Mutations in a minibinder against an NFACT RNA-binding domain protein

The target was an NFACT RNA-binding domain-containing protein from a viral metagenome.

Target sequence: MKTEIFIFNNIEYIIYIGQNKNENWDIIDAAEKTDIWFHIENMVSCHVVLKNTNNVKLRDIPRQVIKRCAYLCKINSSMIVKSMPKCDVIYAPISEVVKTDIVGQVSVTNYKKVST

Starting binder sequence: QLSASEIALRYVKYMYRFIKERKRTGSGLSEEEREEDERKLKIQEEILSKGENGKDLAAKFIKKLEKKEEEKFQ

Backbone model:
Amino acid sequence: MKTEIFIFNNIEYIIYIGQNKNENWDIIDAAEKTDIWFHIENMVSCHVVLKNTNNVKLRDIPRQVIKRCAYLCKINSSMIVKSMPKCDVIYAPISEVVKTDIVGQVSVTNYKKVST
Amino acid sequence: QLSASEIALRYVKYMYRFIKERKRTGSGLSEEEREEDERKLKIQEEILSKGENGKDLAAKFIKKLEKKEEEKFQ
């Protein structure tokens, strides 16, 4: 599991990155309901969780922080994903994320999308 | 409208350019990673040299990588 710190407008944002299927579920299990989950759209990828320590609404999280998390999701994923000039990243509060029967796999129905 | 084989050929092009650039900058890779990159470049160059005729080979190459990534992340 990787931990990244991103400082923006004097606020420290803590970001967790799962490097395998077990870690991908571990960071979700350790997350709070308002933390933000990131994943590459329609491709196998690492999972990224942004700690939302101030419990702000998703729309109120700075765009630059969202873009940083999406970038981290892309570059820590497979060679196929990280070599793409651009890809779409989906994100949603952990409260929208549901584990499936397959380790590392989740299902999300309400999400936003950003390109990186 | 692109087929799966045409998409796979695009992915091979992206990976080829990415690995070549990483090799040119020469930083952050172990000897094992560099050797794997050389092996991948050799396969990717063969696929790309065939142009449109390489898309079925590209599809096989990409499918193999996707299975490996599924085992890792899922």

All the structures and binding effects that follow were predicted by computer, and none was measured.

1. The first mutant was Y14T/M15I, in the binder's first helix. Y14 lay against the target's S83, M84 and P85, and M15 against its M79, I80 and S83. The predicted outcome for binding was a steep decline from the starting design, and the mutant could not be placed reliably on the target. Both new side chains were shorter and branched near the backbone, so lost reach or a less stable helix may have been responsible.

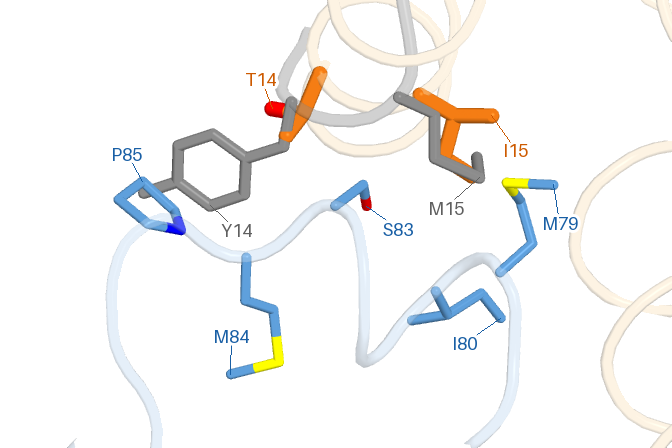
Y14T/M15I near target residues M79, I80, S83, M84 and P85, with old side chains in gray, new ones in orange and the target's residues in blue. Only one of the repeated predictions is pictured each time, with dashes for its possible hydrogen bonds; the text follows the consensus of the predictions, so the two can differ.

2. Next came F18L, one turn along that helix, where the phenyl ring rested on the target's M79, K82 and S83. Relative to the current lead, still the starting design, F18L was predicted to be highly detrimental. No dependable binding arrangement emerged. Leucine is hydrophobic too, which suggested that this patch needed the size or flat face of the ring.

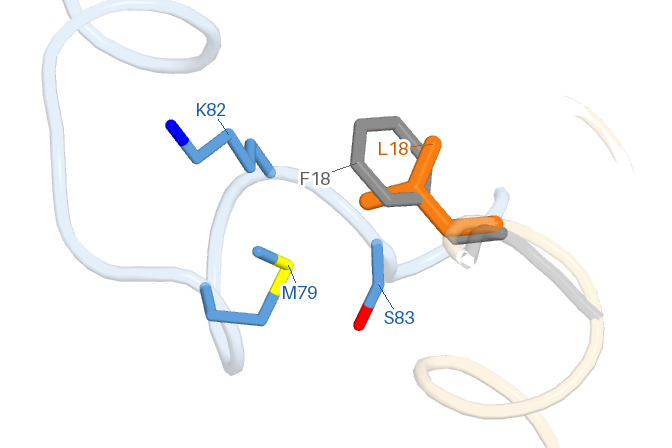
F18L, laid onto the earlier design's pose, beside target residues M79, K82 and S83.

3. F18S put a small polar side chain in place of the same ring over the target's M79, K82 and S83. With F18S, the binder appeared in the model to bind less tightly. Its position on the target was again uncertain, consistent with a need for the ring. Nothing in the contacts explained why serine cost less than leucine.

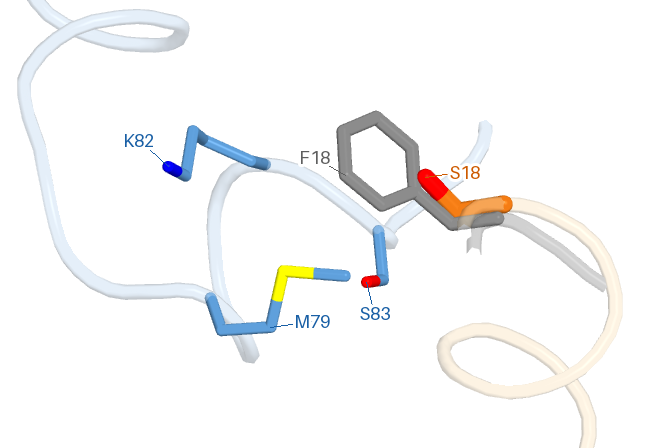
F18S beside target residues M79, K82 and S83.

4. Y14W enlarged the aromatic side chain that met the target's S83, M84 and P85. For this mutant, predicted binding was greatly enhanced, and it became the current lead. W14 kept the same three partners, while the binder's F73 gained a contact with the target's N20 and its Y11 lost one with the target's M43. The broader indole ring probably covered the methionine and proline more fully than tyrosine had.

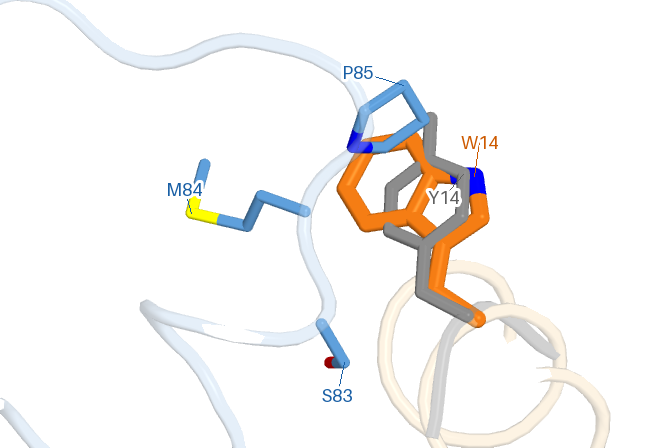
Y14W beside target residues S83, M84 and P85.

5. Y11Q/K72Y changed both the first and third helices. Y11 leaned on the target's I80, and K72 made a backbone-to-backbone hydrogen bond with the target's K21. The binder bearing Y11Q/K72Y underperformed the current lead in the prediction. Q11 only grazed I80, while Y72 kept the backbone bond. The binder's E66 settled against I80, its F73 traded the target's N20 for S77, and its Q74 formed a backbone hydrogen bond to the target's H39. Thinner cover from position 11 was a plausible cause, but neither mutation was tested alone.

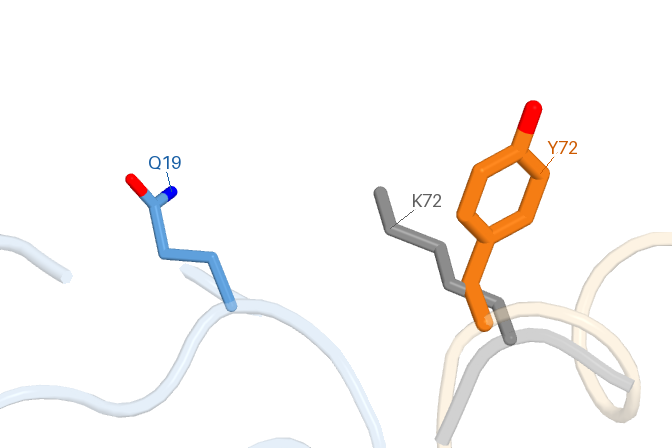
K72Y beside target residue Q19.

6. M15F/F18D altered two neighbors in the first helix, which between them covered the target's M79, I80, K82 and S83. The computed outcome for binding was a sharp decline, with no trustworthy placement on the target. Aspartate might in principle have paired with K82, but it removed the ring, whose loss had already been costly twice. The effect of F15 could not be separated out.

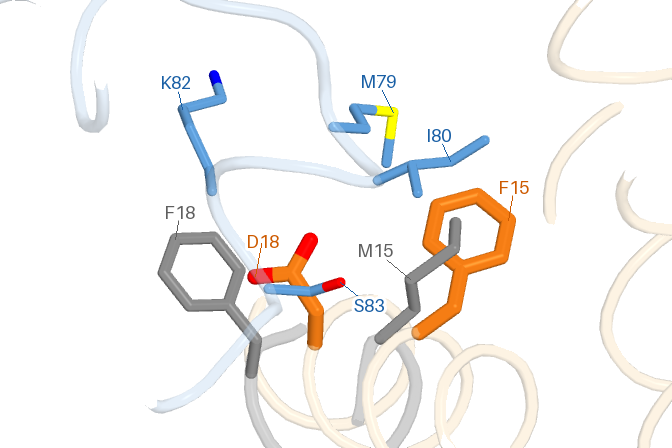
M15F/F18D beside target residues M79, I80, K82 and S83.

7. F73I was at the end of the third helix. F73 nestled among the target's Q19, N20, V44, S45 and C46, and its backbone formed a hydrogen bond to the target's N24. Relative to the current lead, F73I was predicted to be severely detrimental, and the model found no convincing complex. A shorter, branched side chain probably could not fill the space between these loops as a flat ring did.

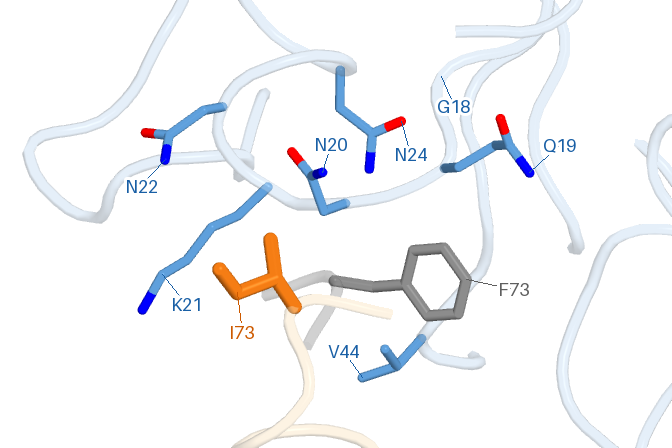
F73I, laid onto the earlier design's pose, among target residues G18, Q19, N20, K21, N22, N24 and V44.

8. In Y11R/E70A, the mutations replaced a tyrosine resting on the target's I80 and a glutamate that brushed its V44. With this pair, the modelled binder appeared to bind about as tightly, and the current lead stayed. R11 still lay against I80 and A70 still skimmed V44, though the binder's F73 lost the target's N20. Arginine's long hydrocarbon stem may have stood in for the ring.

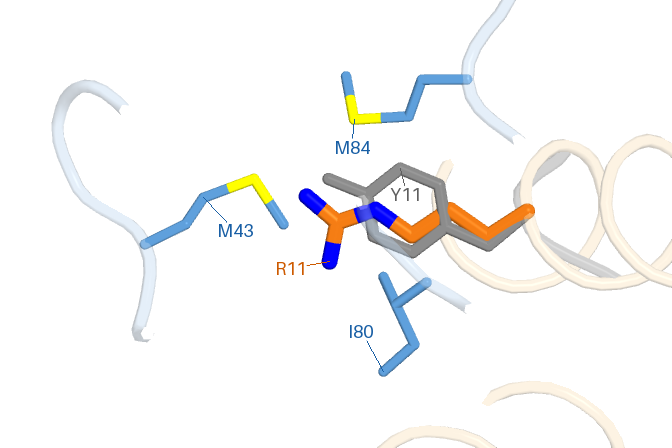
Y11R beside target residues M43, I80 and M84.

9. I19K put a charge in the first helix, where isoleucine made only glancing contact with the target's M79. For this mutant, predicted binding was greatly diminished. K19 still just reached M79, but the binder's F18 lost the target's K82, and its F73 lost N20. The lysine may have disturbed the neighboring ring or the binder's own packing, although these small contact changes did not fully explain so large a drop.

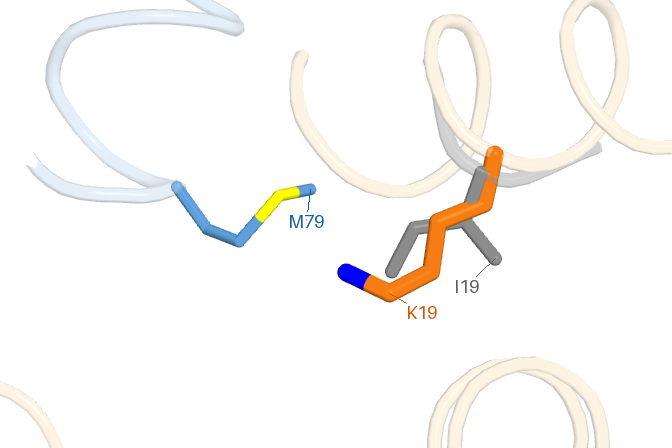
I19K beside target residue M79.

10. F18R/F73Y changed two rings at once: F18, over the target's M79, K82 and S83, and F73, between its Q19–N20 and V44–C46 loops. The binder bearing both was predicted to fall far short of the current lead, and its placement was unreliable. Arginine removed the ring at 18 and put a positive charge near K82, which could have been enough, so this said little about tyrosine at 73.

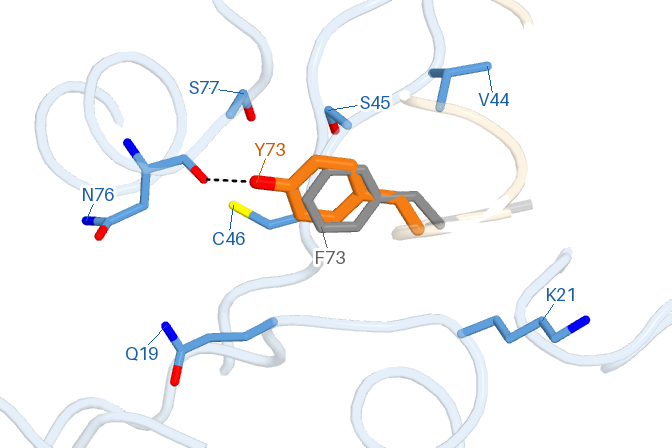
F73Y among target residues Q19, K21, V44, S45, C46, N76 and S77.

11. E69K/F73Y paired the same substitution between those loops with a charge reversal at E69, which lay against the target's S78. The predicted outcome for binding was a large decline, without a well-defined complex. Tyrosine's hydroxyl may have been hard to accommodate in a snug site. That fitted both mutants containing F73Y, but here the lysine could also have been responsible.

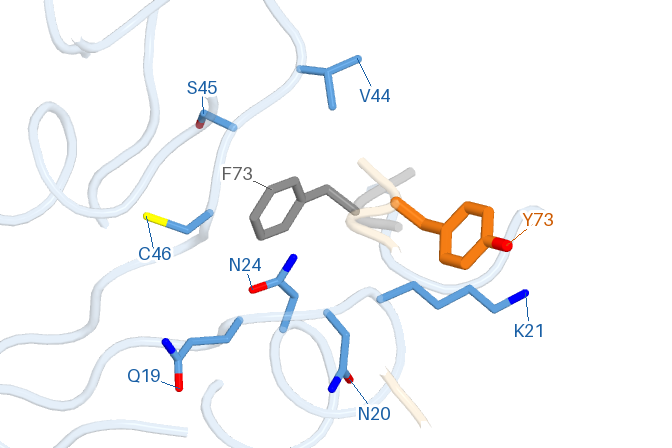
F73Y among target residues Q19, N20, K21, N24, V44, S45 and C46.

12. Y11W/I62D replaced two residues, in the first and third helices, that both pressed against the target's I80. Relative to the current lead, the pair was expected to be strongly detrimental to binding. The model could not settle on a bound arrangement. Burying a charged aspartate beside isoleucine was the likelier problem, though crowding by tryptophan was not excluded.

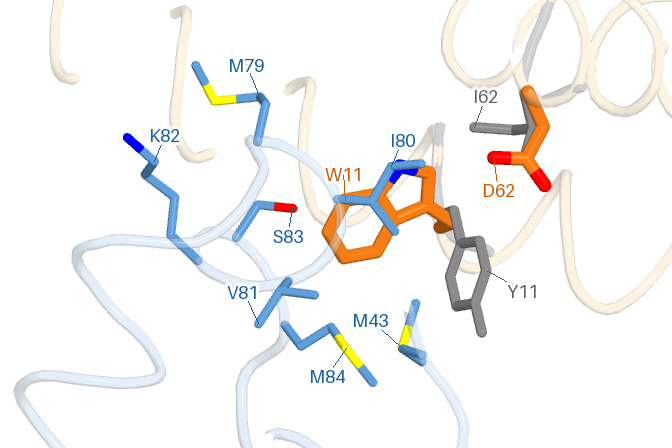
Y11W/I62D, laid onto the earlier design's pose, near target residues M43, M79, I80, V81, K82, S83 and M84.

13. W14M/Q74Y changed the tryptophan over the target's S83, M84 and P85, together with the binder's last residue, which lightly touched the target's K21, V44 and I102 through Q105. With these mutations, the binder appeared in the model to bind far less tightly, and no credible placement was found. Losing the broad ring at 14 was a likely cause, given the gain from Y14W, but Y74 may have contributed.

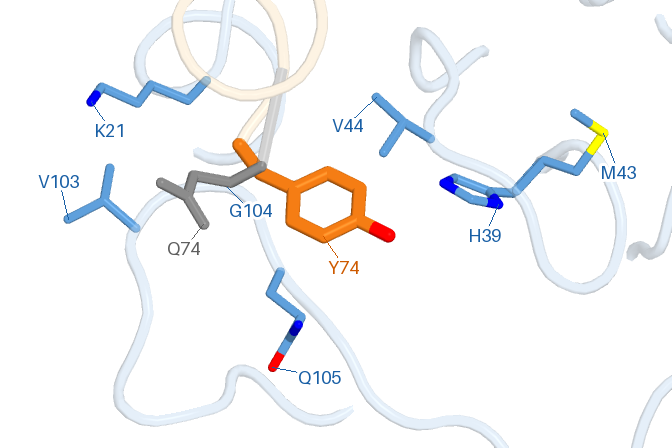
Q74Y near target residues K21, H39, M43, V44, V103, G104 and Q105.

14. K72T/Q74L flanked F73. K72 had its backbone bond to the target's K21, and Q74 its loose contacts around the target's V44 and Q105. For this mutant, computed binding was sharply diminished. Yet T72 kept the bond, and L74 sat closely against the target's K21, I102, G104 and Q105, with backbone hydrogen bonds to H39 and H47. The binder's F73 exchanged the target's N20 for S77. These contacts did not explain the decline, and they showed that touching more of the target need not improve a design.

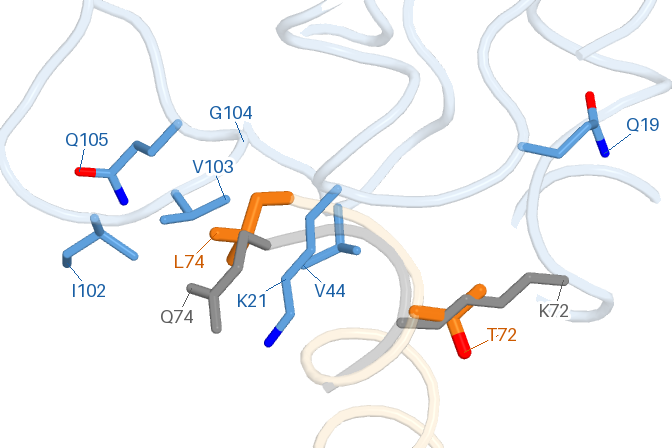
K72T/Q74L near target residues Q19, K21, V44, I102, V103, G104 and Q105.

15. E70A, now on its own, trimmed the third-helix glutamate that brushed the target's V44. The binder bearing E70A was predicted to perform like the current lead, and the mutation was not kept. Alanine made the same faint contact, so the acidic group seemed dispensable. This also suggested that Y11R had been roughly neutral in the earlier pair.

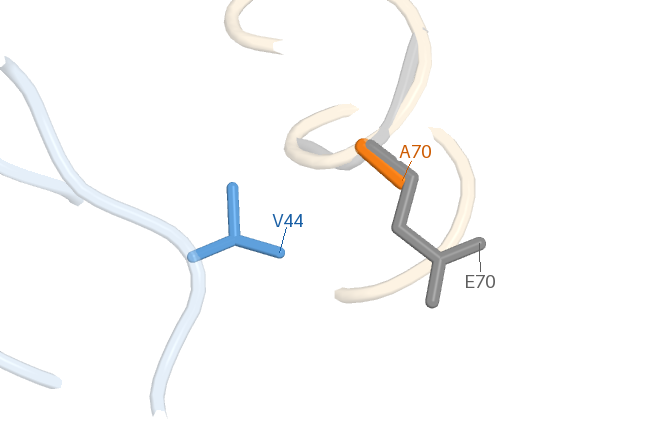
E70A beside target residue V44.

16. R10L/E66K combined a first-helix position that had no lasting contact with the target and a third-helix glutamate that just reached the target's I80. The predicted outcome for binding was an improvement, and this mutant became the current lead, retaining W14. L10 stayed clear of the target, K66 lay firmly against I80, and the binder's F73 lost the target's N20. Lysine's hydrocarbon stem may have added cover over I80, or leucine may have steadied the binder itself. Neither could be credited alone.

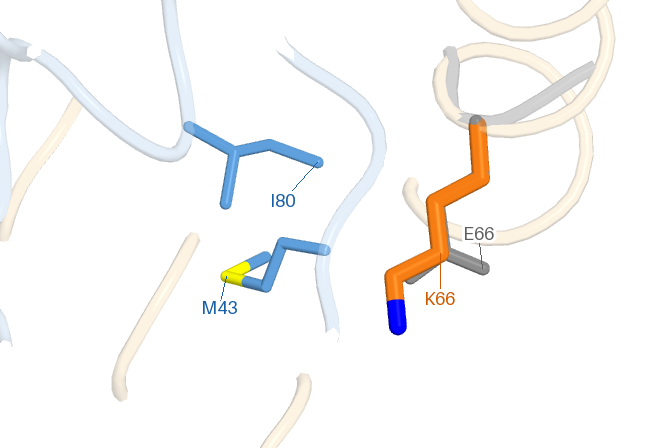
E66K beside target residues M43 and I80.

17. M15R replaced the first-helix methionine that now bridged the target's M79 and I80. Relative to the current lead, M15R was predicted to be very detrimental. R15 kept M79 but lost I80. A charged group was probably a poor match for this hydrophobic spot, where a flexible, nonpolar methionine could reach both residues.

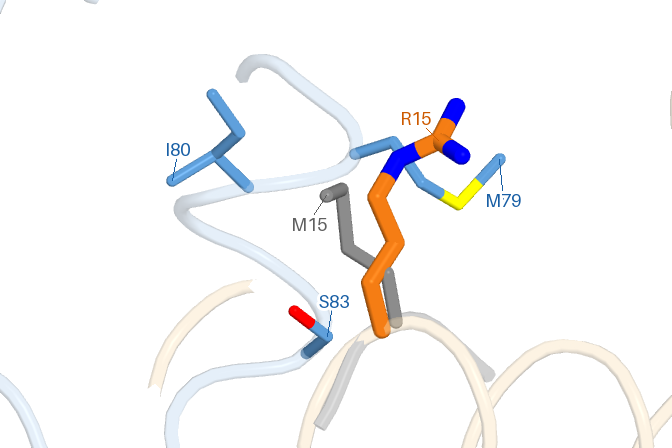
M15R beside target residues M79, I80 and S83.

18. D56G removed a third-helix side chain that had no persistent contact with the target. With D56G, the modelled binder appeared to bind about as tightly, and the current lead was unchanged. Glycine made no steady contact either, so the position probably mattered little to the interface.

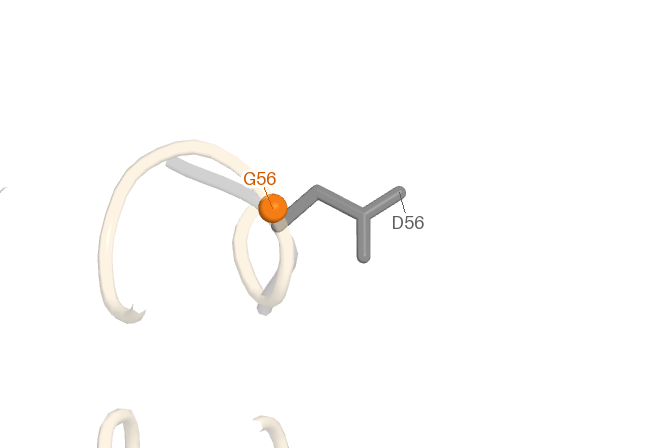
D56G, with no target residue close enough to be drawn.

The best design overall was Y14W/R10L/E66K. It was predicted to bind far better than the starting design, and its interface was modelled with confidence.

Final binder sequence: QLSASEIALLYVKWMYRFIKERKRTGSGLSEEEREEDERKLKIQEEILSKGENGKDLAAKFIKKLKKKEEEKFQ

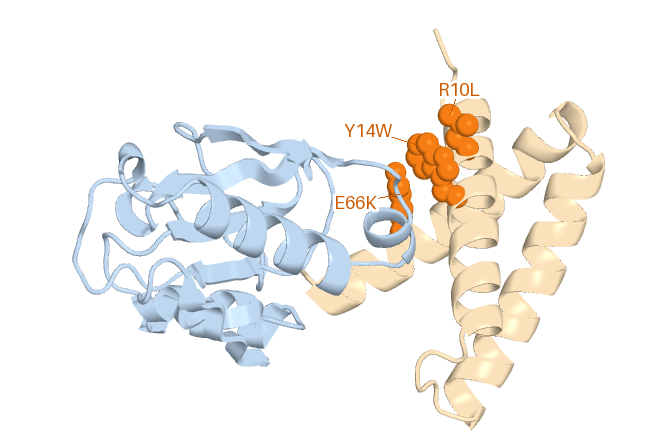
The whole final complex, with the target in pale blue, the binder in pale orange and the side chains that differ from the start as orange spheres.

So what did this target want from a binder? The predictions favored broad, largely nonpolar cover of its stretch from M79 to P85. That meant tryptophan at binder position 14 over S83, M84 and P85, phenylalanine at 18 over M79, K82 and S83, and methionine at 15 across M79 and I80. The target's I80 was further surrounded by the binder's Y11, I62, L65 and K66. Long side chains with charged tips seemed acceptable at 11 and 66, although K66 was only ever tested with L10.

At a second site, the predictions favored phenylalanine at binder position 73, against the target's Q19, V44, S45 and C46. Backbone hydrogen bonds from binder residues 72 and 73 to the target's K21 and N24 accompanied it. In the final design, the binder's Q74 also touched the target's V44 and formed a hydrogen bond with Q105, while its E69 lay against the target's S78.

The predictions argued against giving up the binder's rings at 14, 18 and 73, even for other hydrophobic side chains, and against positive charge at 15 or 19. With less certainty, because they came only in pairs, they also disfavored aspartate at 62, tyrosine at 73 and replacements for Q74. Binder positions 56 and 70 tolerated the small residues tried there, with no predicted gain.